Student: The starting design is an antibody Fv against a DUF4258 domain-containing protein.

Target: MNFEIIGKTEQIEVIASGKSIHDLRRLEKQYGQGKWRKLKGIALVRLTNGRIRRAELHWYEAHGMGKKEIKRKRYLD

Starting design: VH: EVQLVESGGGLVQPGGSLRLSCAASGYSITESYVHWVRQAPGKGLEWIGGILPFLNITIFSPKFKGRFTISADTSKNTAYLQMNSLRAEDTAVYYCARANRDAVFAYWGQGTLVTVSS VL: DIQMTQSPSSLSASVGDRVTITCRASSSSSDDDLHWYQQKPGKAPKLLIYSDSRLQSGVPSRFSGSRSGTDFTLTISSLQPEDFATYYCQQDGFLKLLYTFGQGTKVEIK

Predicted starting complex, target first:
């Protein structure tokens, strides 16, 4: 992961689950079977150049397990 | 072996504060939610909230937002429940519980008793 | 506003009886699950059934769960002495990140 999450991740929301996840089969193959959901949230991130940006993050979980494939979707500042 | 051990319960006066600990062993708390659930004497179970430590995400039952906070220290593999402005109705056994892939409260600690009384 | 109505609040039964406990959700989504827990006096709750009908490891097969719409049922096919306990349902609001217990059902010796 090429950024650091600073402080709390806020405005947590489930944005897709089960079959509505485009990559569901790949997630299951790579990380195992489970009840998968995709989430978004907002956090401050420290970039590799040291700058701090406010970003929307996306990730996957199998129920309450995991924090798979965290990515910065867009900056908000 | 996965274990959760709550501590920090005891007698406290109304208006007081108390911090409970949930020490985990046999796994890293960074990988799953750790939840707090309470049970007043002779009453049912009541979900308070939880934390996913890696992302520092806290979620709360609407009832408990504001007076209680949840945090974690991953270097100690421990989650915390900070309770402020305690009232008599906060008297309960407080449990921590761990999610797994199948259920949100899959493994439970033994609980710690908090008594709010003058 | 998610509420779980569990019934009955208590029941008396004899060893060998078939016991049925129900929970009704005030609303549900097809993505929401329901879990069942057993609690004995002075002990922490123990997961019995997850995802409506799946037995947790180590739970005897006399326990079963089912779902019909917003109605959920826990059944004990032949009650044993160790089954006298309080049972809770818990809705897993998978999309809302909200978790709600029913008020419990105490199963007592008749």
């Amino acid at each position: 992961m090429n950024f650091e999450i600073i402080g709390k991740t806020e405005q947590i929301e489930v944005i897709a689950s089960g079959k509505s996840i485009h990559d569901l089969r790949r997630l299951e193959k790579q990380y195992g079977q489970g009840k998968w959901r995709k989430l978004k949230g907002i956090a401050l991130v420290r970039l590799t150049n040291g700058r701090i940006r406010r970003a929307e993050l996306h990730w996957y979980e199998a129920h309450g397990m995991g924090k798979k494939e965290i990515k910065r979707k867009r900056y908000l500042d | 072996e996965v274990q959760l051990v709550e501590s920090g319960g005891g007698l406290v006066q109304p208006g007081g504060s108390l911090r409970l600990s949930c020490a985990a062993s046999g796994y890293s708390i960074t990988e799953s939610y750790v939840h707090w659930v309470r049970q007043a004497p002779g009453k049912g179970l009541e979900w308070i909230g939880g934390i996913l430590p890696f992302l520092n995400i806290t979620i709360f039952s609407p009832k408990f937002k504001g007076r209680f906070t949840i945090s974690a220290d991953t270097s100690k593999n421990t989650a915390y429940l900070q309770m402020n402005s305690l009232r008599a109705e906060d008297t309960a056994v407080y449990y921590c519980a761990r999610a797994n892939r199948d259920a949100v409260f899959a493994y439970w600690g033994q609980g710690t008793l908090v008594t709010v009384s003058s | 506003d998610i509420q779980m109505t569990q019934s009955p609040s208590s029941l008396s039964a004899s060893v060998g009886d078939r016991v049925t406990i129900t929970c009704r959700a005030s609303s549900s989504s097809s993505d929401d699950d329901l879990h069942w827990y057993q609690q004995k006096p002075g002990k922490a709750p123990k997961l019995l059934i997850y995802s409506d009908s799946r037995l947790q490891s180590g739970v005897p097969s006399r326990f079963s769960g089912s779902r019909s719409g917003t109605d959920f049922t826990l059944t004990i096919s032949s009650l044993q002495p160790e089954d006298f306990a309080t049972y809770y349902c818990q809705q897993d609001g998978f999309l809302k990140l909200l978790y709600t217990f029913g008020q419990g059902t105490k199963v007592e010796i008749k």

How does it sit?

Tutor: H: and L: mark the binder's heavy and light chains, each numbered sequentially, and target residues have no prefix. In CDR-H2, H:Phe54 rests against Met1, Lys67 and Ile70, while H:Leu55 and H:Ile57 meet Trp59. H:Arg101 in CDR-H3 reaches Gln33, His63 and Met65. L:Asp33 forms a salt bridge with Lys35, and L:Phe94 lies along Lys35 to Arg37. All structures and outcomes here are computed, not measured, with each effect drawn from comparing predicted interfaces.

Student: Is there any binding benefit from aspartate in place of both H:Glu31 and H:Leu52?

Tutor: Yes, a predicted benefit, so this becomes the template, the best design so far and the basis for further substitutions. H:Asp31 keeps the backbone hydrogen bond to Gly66. Where leucine only grazes Glu61 and Gly66, H:Asp52 forms a salt bridge with Lys67. That charge pairing plausibly helps, though neither substitution is tested alone.

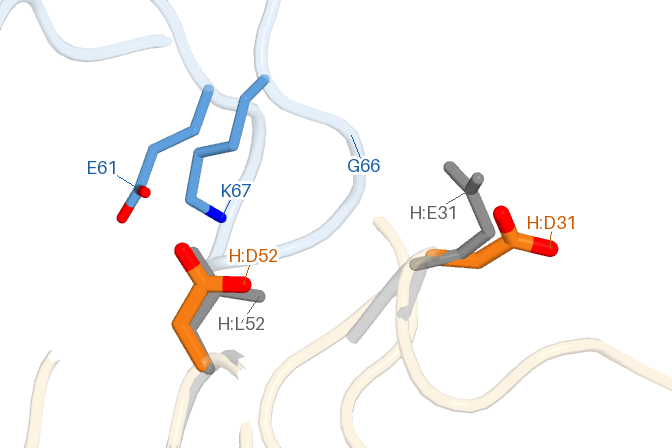
Aspartate in place of H:Glu31 and H:Leu52, with old side chains gray, new ones orange, and target Glu61, Gly66 and Lys67 blue. Only one of the repeated predictions is pictured each time, with dashes for its possible hydrogen bonds; the description keeps to bonds found in a majority of the models.

Student: Would arginine in place of H:Ser32 help or hurt the interaction?

Tutor: Hurt, by prediction. This CDR-H1 position keeps Met65 and adds Gly64, but H:Arg101 loses a hydrogen bond to the Tyr31 backbone. A bulky residue here may disturb CDR-H3.

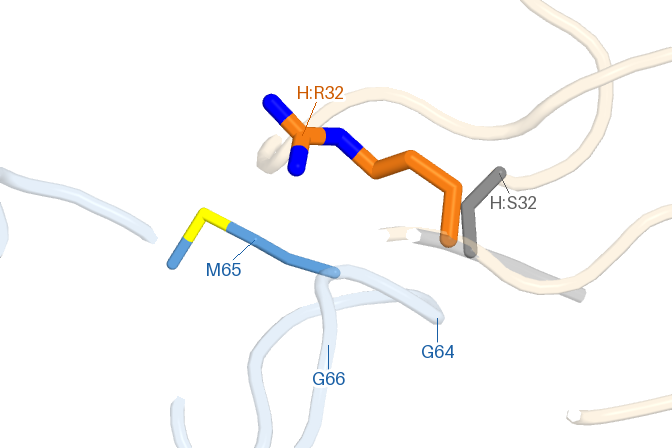
Arginine in place of H:Ser32, beside target Gly64, Met65 and Gly66.

Student: Which way does valine in place of L:Asp32 shift affinity?

Tutor: Neither way; predicted affinity is about the same, and the template stays. The aspartate in CDR-L1 only brushes Lys35, and valine makes no lasting contact. Gains and losses elsewhere may cancel out.

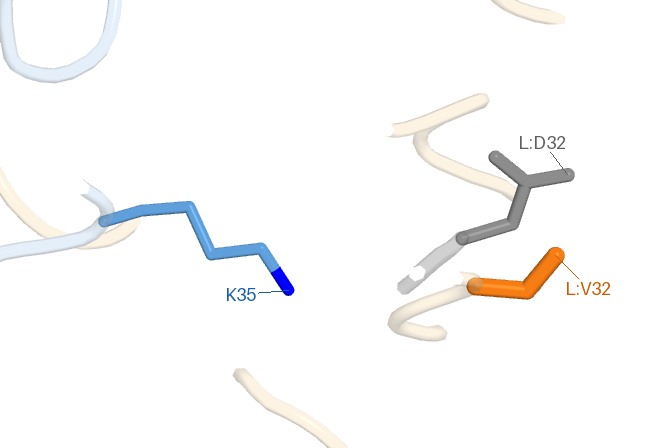
Valine in place of L:Asp32, near target Lys35.

Student: Judge the variant with glutamate in place of H:Arg101, phenylalanine in place of L:Asp31 and glutamate in place of L:Asp33. Does binding drop?

Tutor: Yes, predicted binding drops sharply, and the binder cannot be placed reliably. In the template, H:Arg101 bonds to the Tyr31 backbone, L:Asp31 bonds to Ser17 and Lys35, and L:Asp33 pairs with Lys35. Reversing one charge, removing another and moving a third probably upsets these polar contacts, but the blame cannot be apportioned.

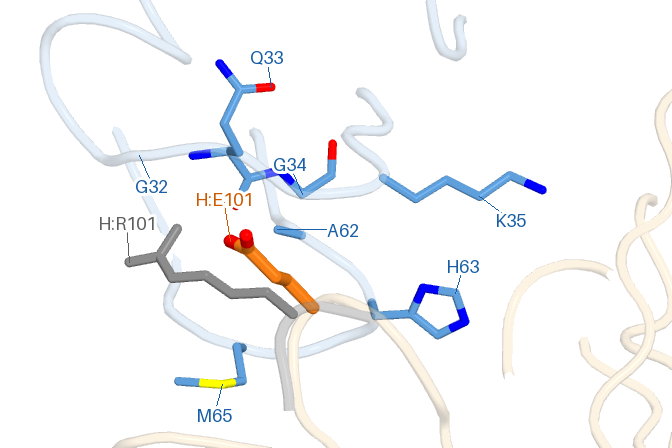
Glutamate in place of H:Arg101, laid onto the template's pose near target Gly32 to Lys35, Ala62, His63 and Met65.

Student: Can you tell me whether threonine in place of H:Arg101, on its own, improves affinity?

Tutor: No, predicted affinity drops. Threonine still touches Ala62 and Met65, but the bond to Tyr31 disappears, as does L:Phe94's contact with Trp36. Arginine's long reach and hydrogen-bond donors seem to matter.

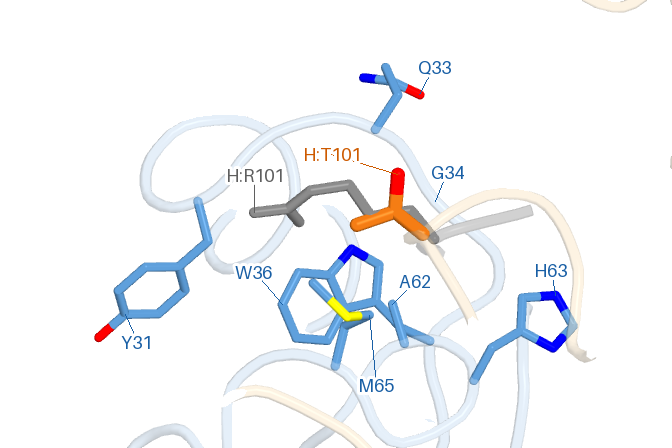
Threonine in place of H:Arg101, with target residues including Tyr31, Trp36, Ala62 and Met65.

Student: Any benefit from alanine in place of H:Asp31 with leucine in place of H:Ile57?

Tutor: No predicted benefit and no harm, so neither is kept. Alanine preserves the bond to Gly66, which uses only backbone atoms. Leucine, similar to isoleucine in size and hydrophobicity, covers the same Thr9, Ile12 and Trp59.

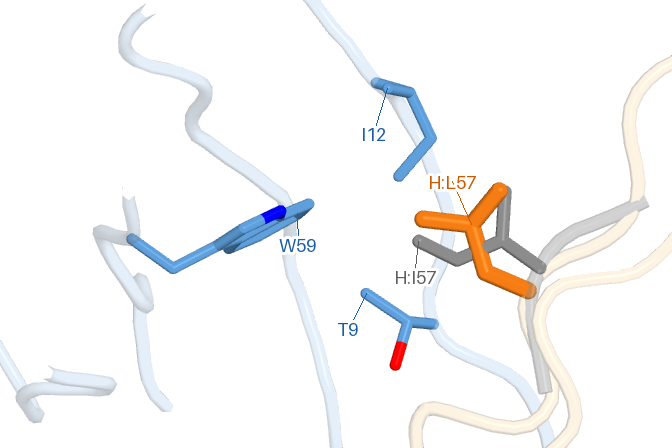
Leucine in place of H:Ile57, beside target Thr9, Ile12 and Trp59.

Student: Would glutamine in place of H:Tyr33 help or hurt?

Tutor: It is predicted to hurt badly. Both residues lie against Gly64 and share a backbone hydrogen bond with it. Elsewhere, H:Arg101 gains Gly32 and L:Phe94 loses Trp36. These shifts do not explain so large a loss; perhaps the aromatic ring supports the neighbouring loops.

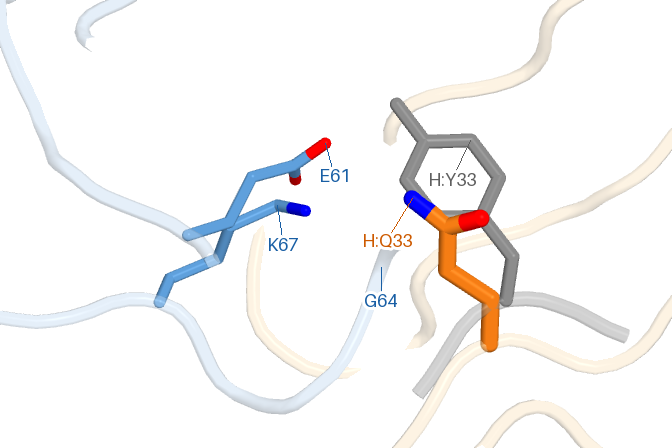
Glutamine in place of H:Tyr33, near target Glu61, Gly64 and Lys67.

Student: In which direction does affinity move with serine in place of H:Thr30 and glycine in place of H:Ala103?

Tutor: Upward, by prediction, and this variant becomes the template. Neither threonine nor serine holds a contact, and glycine, like alanine, merely skims His63. Across the interface, L:Asp92 gains a salt bridge with Lys35 and L:Gly93 a backbone hydrogen bond to Arg37, while L:Leu95 and L:Leu97 slip away from Val14. Smaller side chains may let the binder settle differently, so the benefit looks indirect.

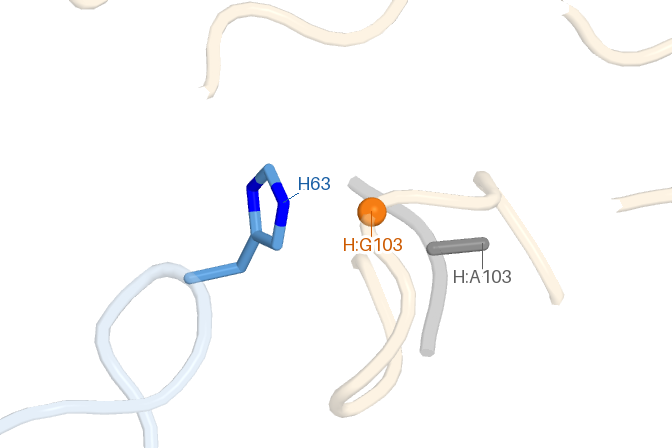
Glycine in place of H:Ala103, near target His63.

Student: Consider glutamine in place of H:Asn56 with phenylalanine in place of L:Asp92. Does binding drop?

Tutor: Yes, modelled binding falls steeply, leaving no trustworthy pose. In the template, H:Asn56 fits against Gly7 and Lys8 and bonds to the Thr9 backbone, while L:Asp92 in CDR-L3 pairs with Lys35 and touches His63. Either the longer amide or the exchange of a charge for a bulky ring could be responsible.

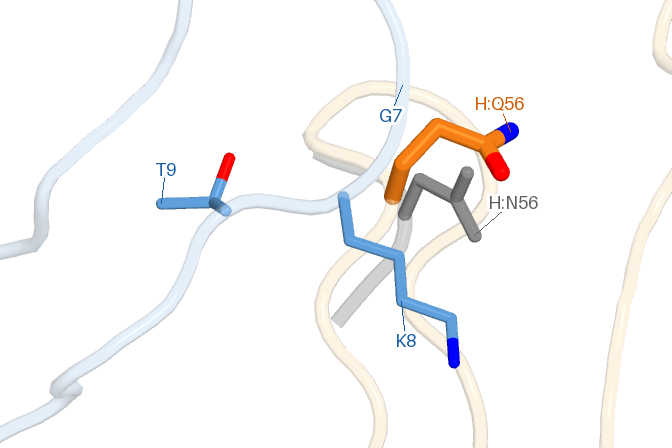
Glutamine in place of H:Asn56, with target Gly7, Lys8 and Thr9.

Student: Does affinity improve with phenylalanine in place of H:Leu55, methionine in place of H:Asp102 and valine in place of L:Leu95?

Tutor: Yes, predicted affinity improves, and all three enter the template. H:Phe55 retains leucine's contacts with Thr9, Trp59 and Lys67 and extends to Ile5 and Ile70. H:Met102 lies against Gly34 and Lys35, which aspartate hardly reaches. L:Val95 remains at the fringe of Val14 and Ser17. Fuller packing by the heavy chain is a reasonable explanation, though no substitution is isolated.

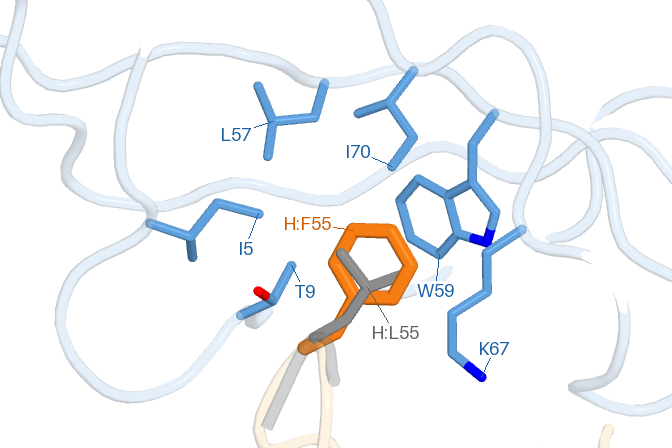
Phenylalanine in place of H:Leu55, among target Ile5, Thr9, Leu57, Trp59, Lys67 and Ile70.

Student: Any benefit from aspartate in place of H:Ser32, proline in place of H:Phe55 and lysine in place of H:Gly103?

Tutor: None. The combination is a severe predicted liability, with no dependable placement. Proline lacks both the aromatic ring that covers the hydrophobic patch and a backbone hydrogen-bond donor. The others add charge and bulk where small residues lightly touch the loop from His63 to Lys67. Any of them could contribute.

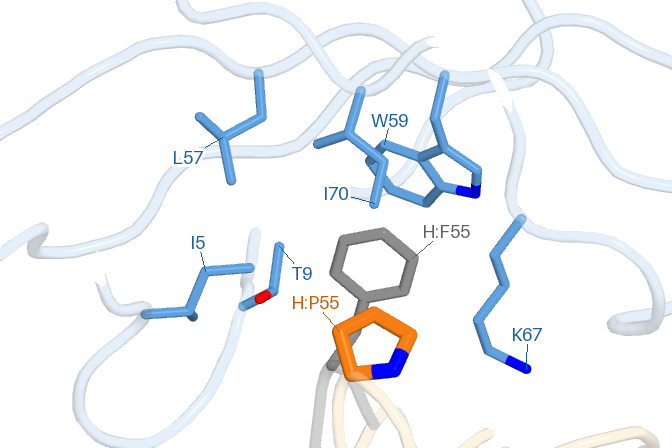
Proline in place of H:Phe55, laid onto the template's pose near target Ile5, Thr9, Leu57, Trp59, Lys67 and Ile70.

Student: Would tyrosine in place of both H:Ser32 and H:Asn56 help or hurt?

Tutor: Hurt, and greatly, in the prediction. H:Tyr32 settles against Gly64, which serine only skirts, while H:Tyr56 keeps Lys8 but gives up Gly7. H:Phe54 loses Met1, and H:Arg101 loses Ala62 and its bond to Tyr31. That bond also breaks with arginine in place of H:Ser32, which again suggests crowding, although H:Tyr56 may share the blame.

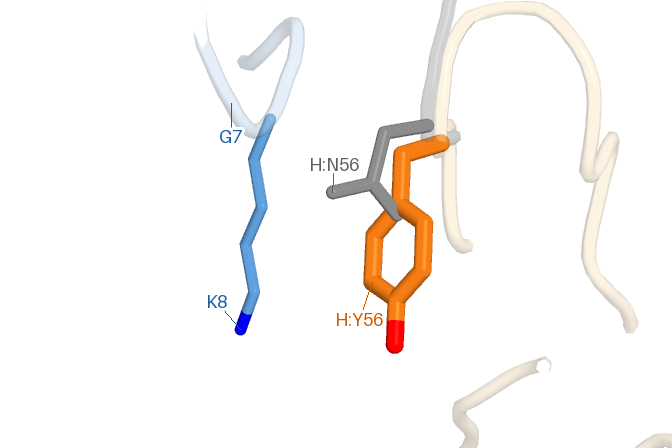
Tyrosine in place of H:Asn56, beside target Gly7 and Lys8.

Student: Predict the shift in affinity with tyrosine in place of H:Asp52 and glycine in place of H:Phe54.

Tutor: Downward; expected affinity falls a long way, and the pose becomes uncertain. Tyrosine cannot reproduce the salt bridge with Lys67, and glycine has no side chain to cover Met1, Lys67 and Ile70. Removing both holds probably loosens CDR-H2.

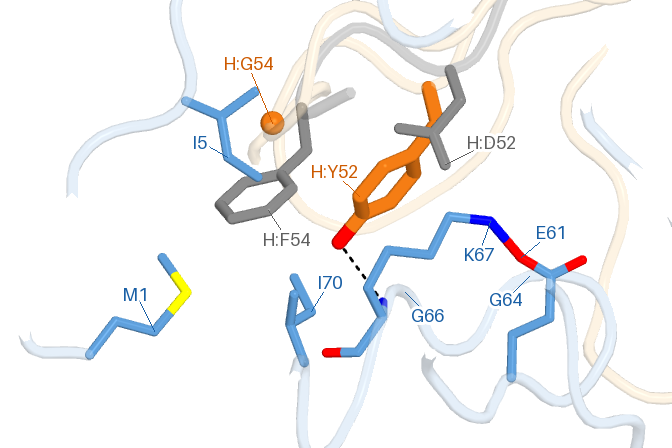
Tyrosine in place of H:Asp52 and glycine in place of H:Phe54, with target residues including Met1, Glu61, Lys67 and Ile70.

Student: Judge valine in place of H:Phe54, alanine in place of L:Gly93 and asparagine in place of L:Val95. Does binding drop?

Tutor: Yes, computed binding drops heavily. H:Val54 keeps only Lys67, apparently too short for Met1 and Ile70. L:Ala93 lacks glycine's backbone bond to Arg37, and L:Asp92 loses Lys35 and His63. L:Asn95 turns a glancing contact with Ser17 into a hydrogen bond, evidently without making up the difference.

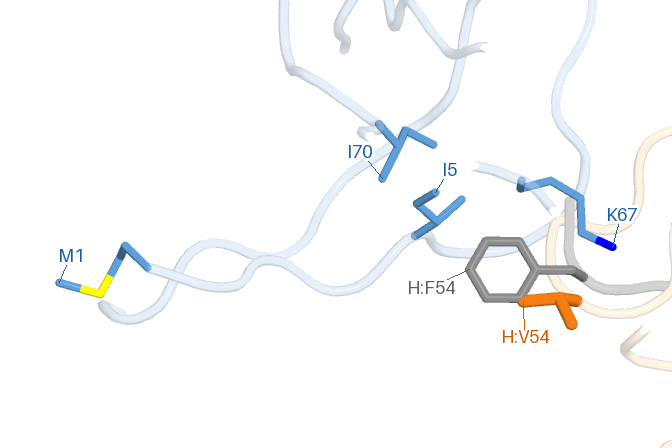
Valine in place of H:Phe54, near target Met1, Ile5, Lys67 and Ile70.

Student: Tell me whether glutamate in place of L:Gly93 improves affinity.

Tutor: Yes, predicted affinity improves, making this the template. Glutamate gives up the backbone bond to Arg37 and has no stable contact itself. Elsewhere, H:Ser32 gains Met65, H:Phe55 closes onto Thr9, and L:Asp92 trades its Lys35 salt bridge for a hydrogen bond to His63. H:Ser30 loses Lys67 and H:Phe54 loses Met1. Extra negative charge may suit the region around Lys35 and Arg37, but the contacts give no clear explanation.

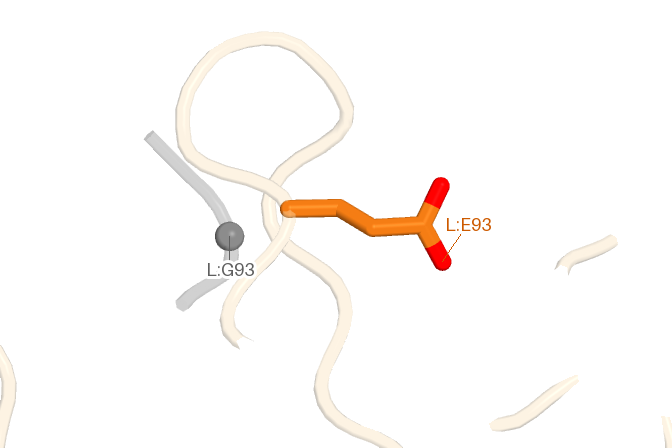
Glutamate in place of L:Gly93, with no target residue close enough to be drawn.

Student: Any binding benefit from serine in place of H:Asp52 with tyrosine in place of H:Arg101?

Tutor: None; it is a large predicted liability. Serine loses the Lys67 salt bridge. Tyrosine keeps the backbone bond with Lys35, but not arginine's bonds to Tyr31, Gly32 and Gln33 or its contact with Ala62 and Met65. L:Asp92 also lets go of His63. Both substitutions plausibly cost something.

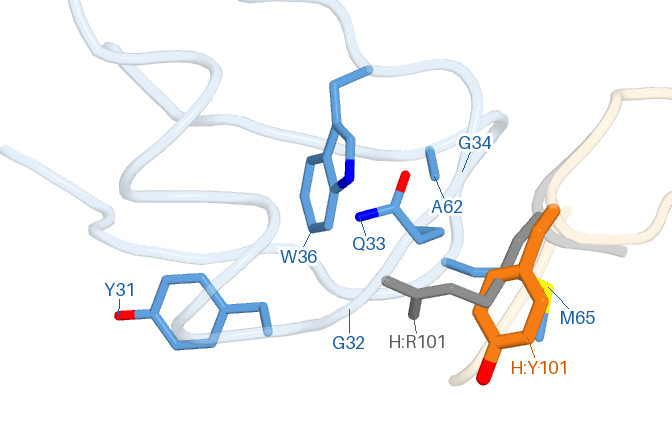
Tyrosine in place of H:Arg101, near target Tyr31 to Gly34, Trp36, Ala62 and Met65.

Student: Which design is best overall?

Tutor: The template that gains L:Glu93, which is predicted to bind far better than the start. It also carries H:Ser30, H:Asp31, H:Asp52, H:Phe55, H:Met102 and H:Gly103.

Final design: VH: EVQLVESGGGLVQPGGSLRLSCAASGYSISDSYVHWVRQAPGKGLEWIGGIDPFFNITIFSPKFKGRFTISADTSKNTAYLQMNSLRAEDTAVYYCARANRMGVFAYWGQGTLVTVSS VL: DIQMTQSPSSLSASVGDRVTITCRASSSSSDDDLHWYQQKPGKAPKLLIYSDSRLQSGVPSRFSGSRSGTDFTLTISSLQPEDFATYYCQQDEFVKLLYTFGQGTKVEIK

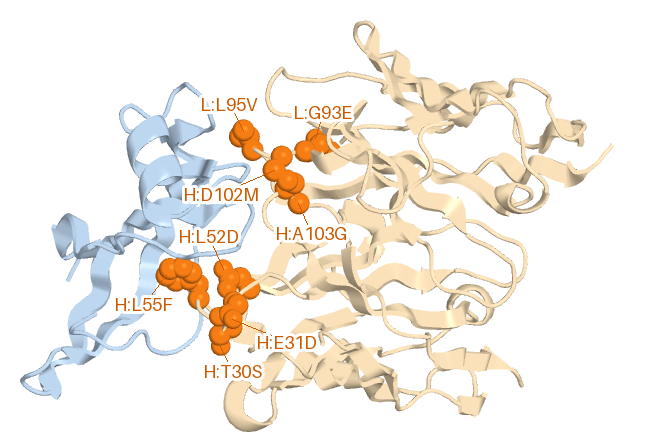
The whole final complex, with the target pale blue, the binder pale orange and side chains that differ from the start as orange spheres.

Student: What does this target want from a binder?

Tutor: The predictions favor a hydrophobic CDR-H2 over the surface formed by Ile5, Ile12, Trp59 and Ile70, with aromatic rings at H:Phe54 and H:Phe55 and either H:Ile57 or a leucine there. Beside them, they favor acidic H:Asp52 facing Lys67, despite the like charge of nearby Glu61.

In CDR-H3 they favor the long H:Arg101, bonding to the backbone from Tyr31 to Gln33, with H:Met102 alongside. In CDR-H1 they prefer aromatic H:Tyr33 to glutamine. On the light chain they favor L:Phe94 along Lys35 to Arg37, surrounded by the acidic L:Asp31, L:Asp33, L:Asp92 and L:Glu93, the last without direct contact.

Single substitutions argue against a bulky arginine in place of H:Ser32, a short threonine in place of H:Arg101, and losing the ring of H:Tyr33. Less certainly, since the evidence comes from combined substitutions, the predictions also discourage shrinking H:Phe54, putting proline in place of H:Phe55, enlarging H:Asn56, or removing the charge from H:Asp52 or L:Asp92.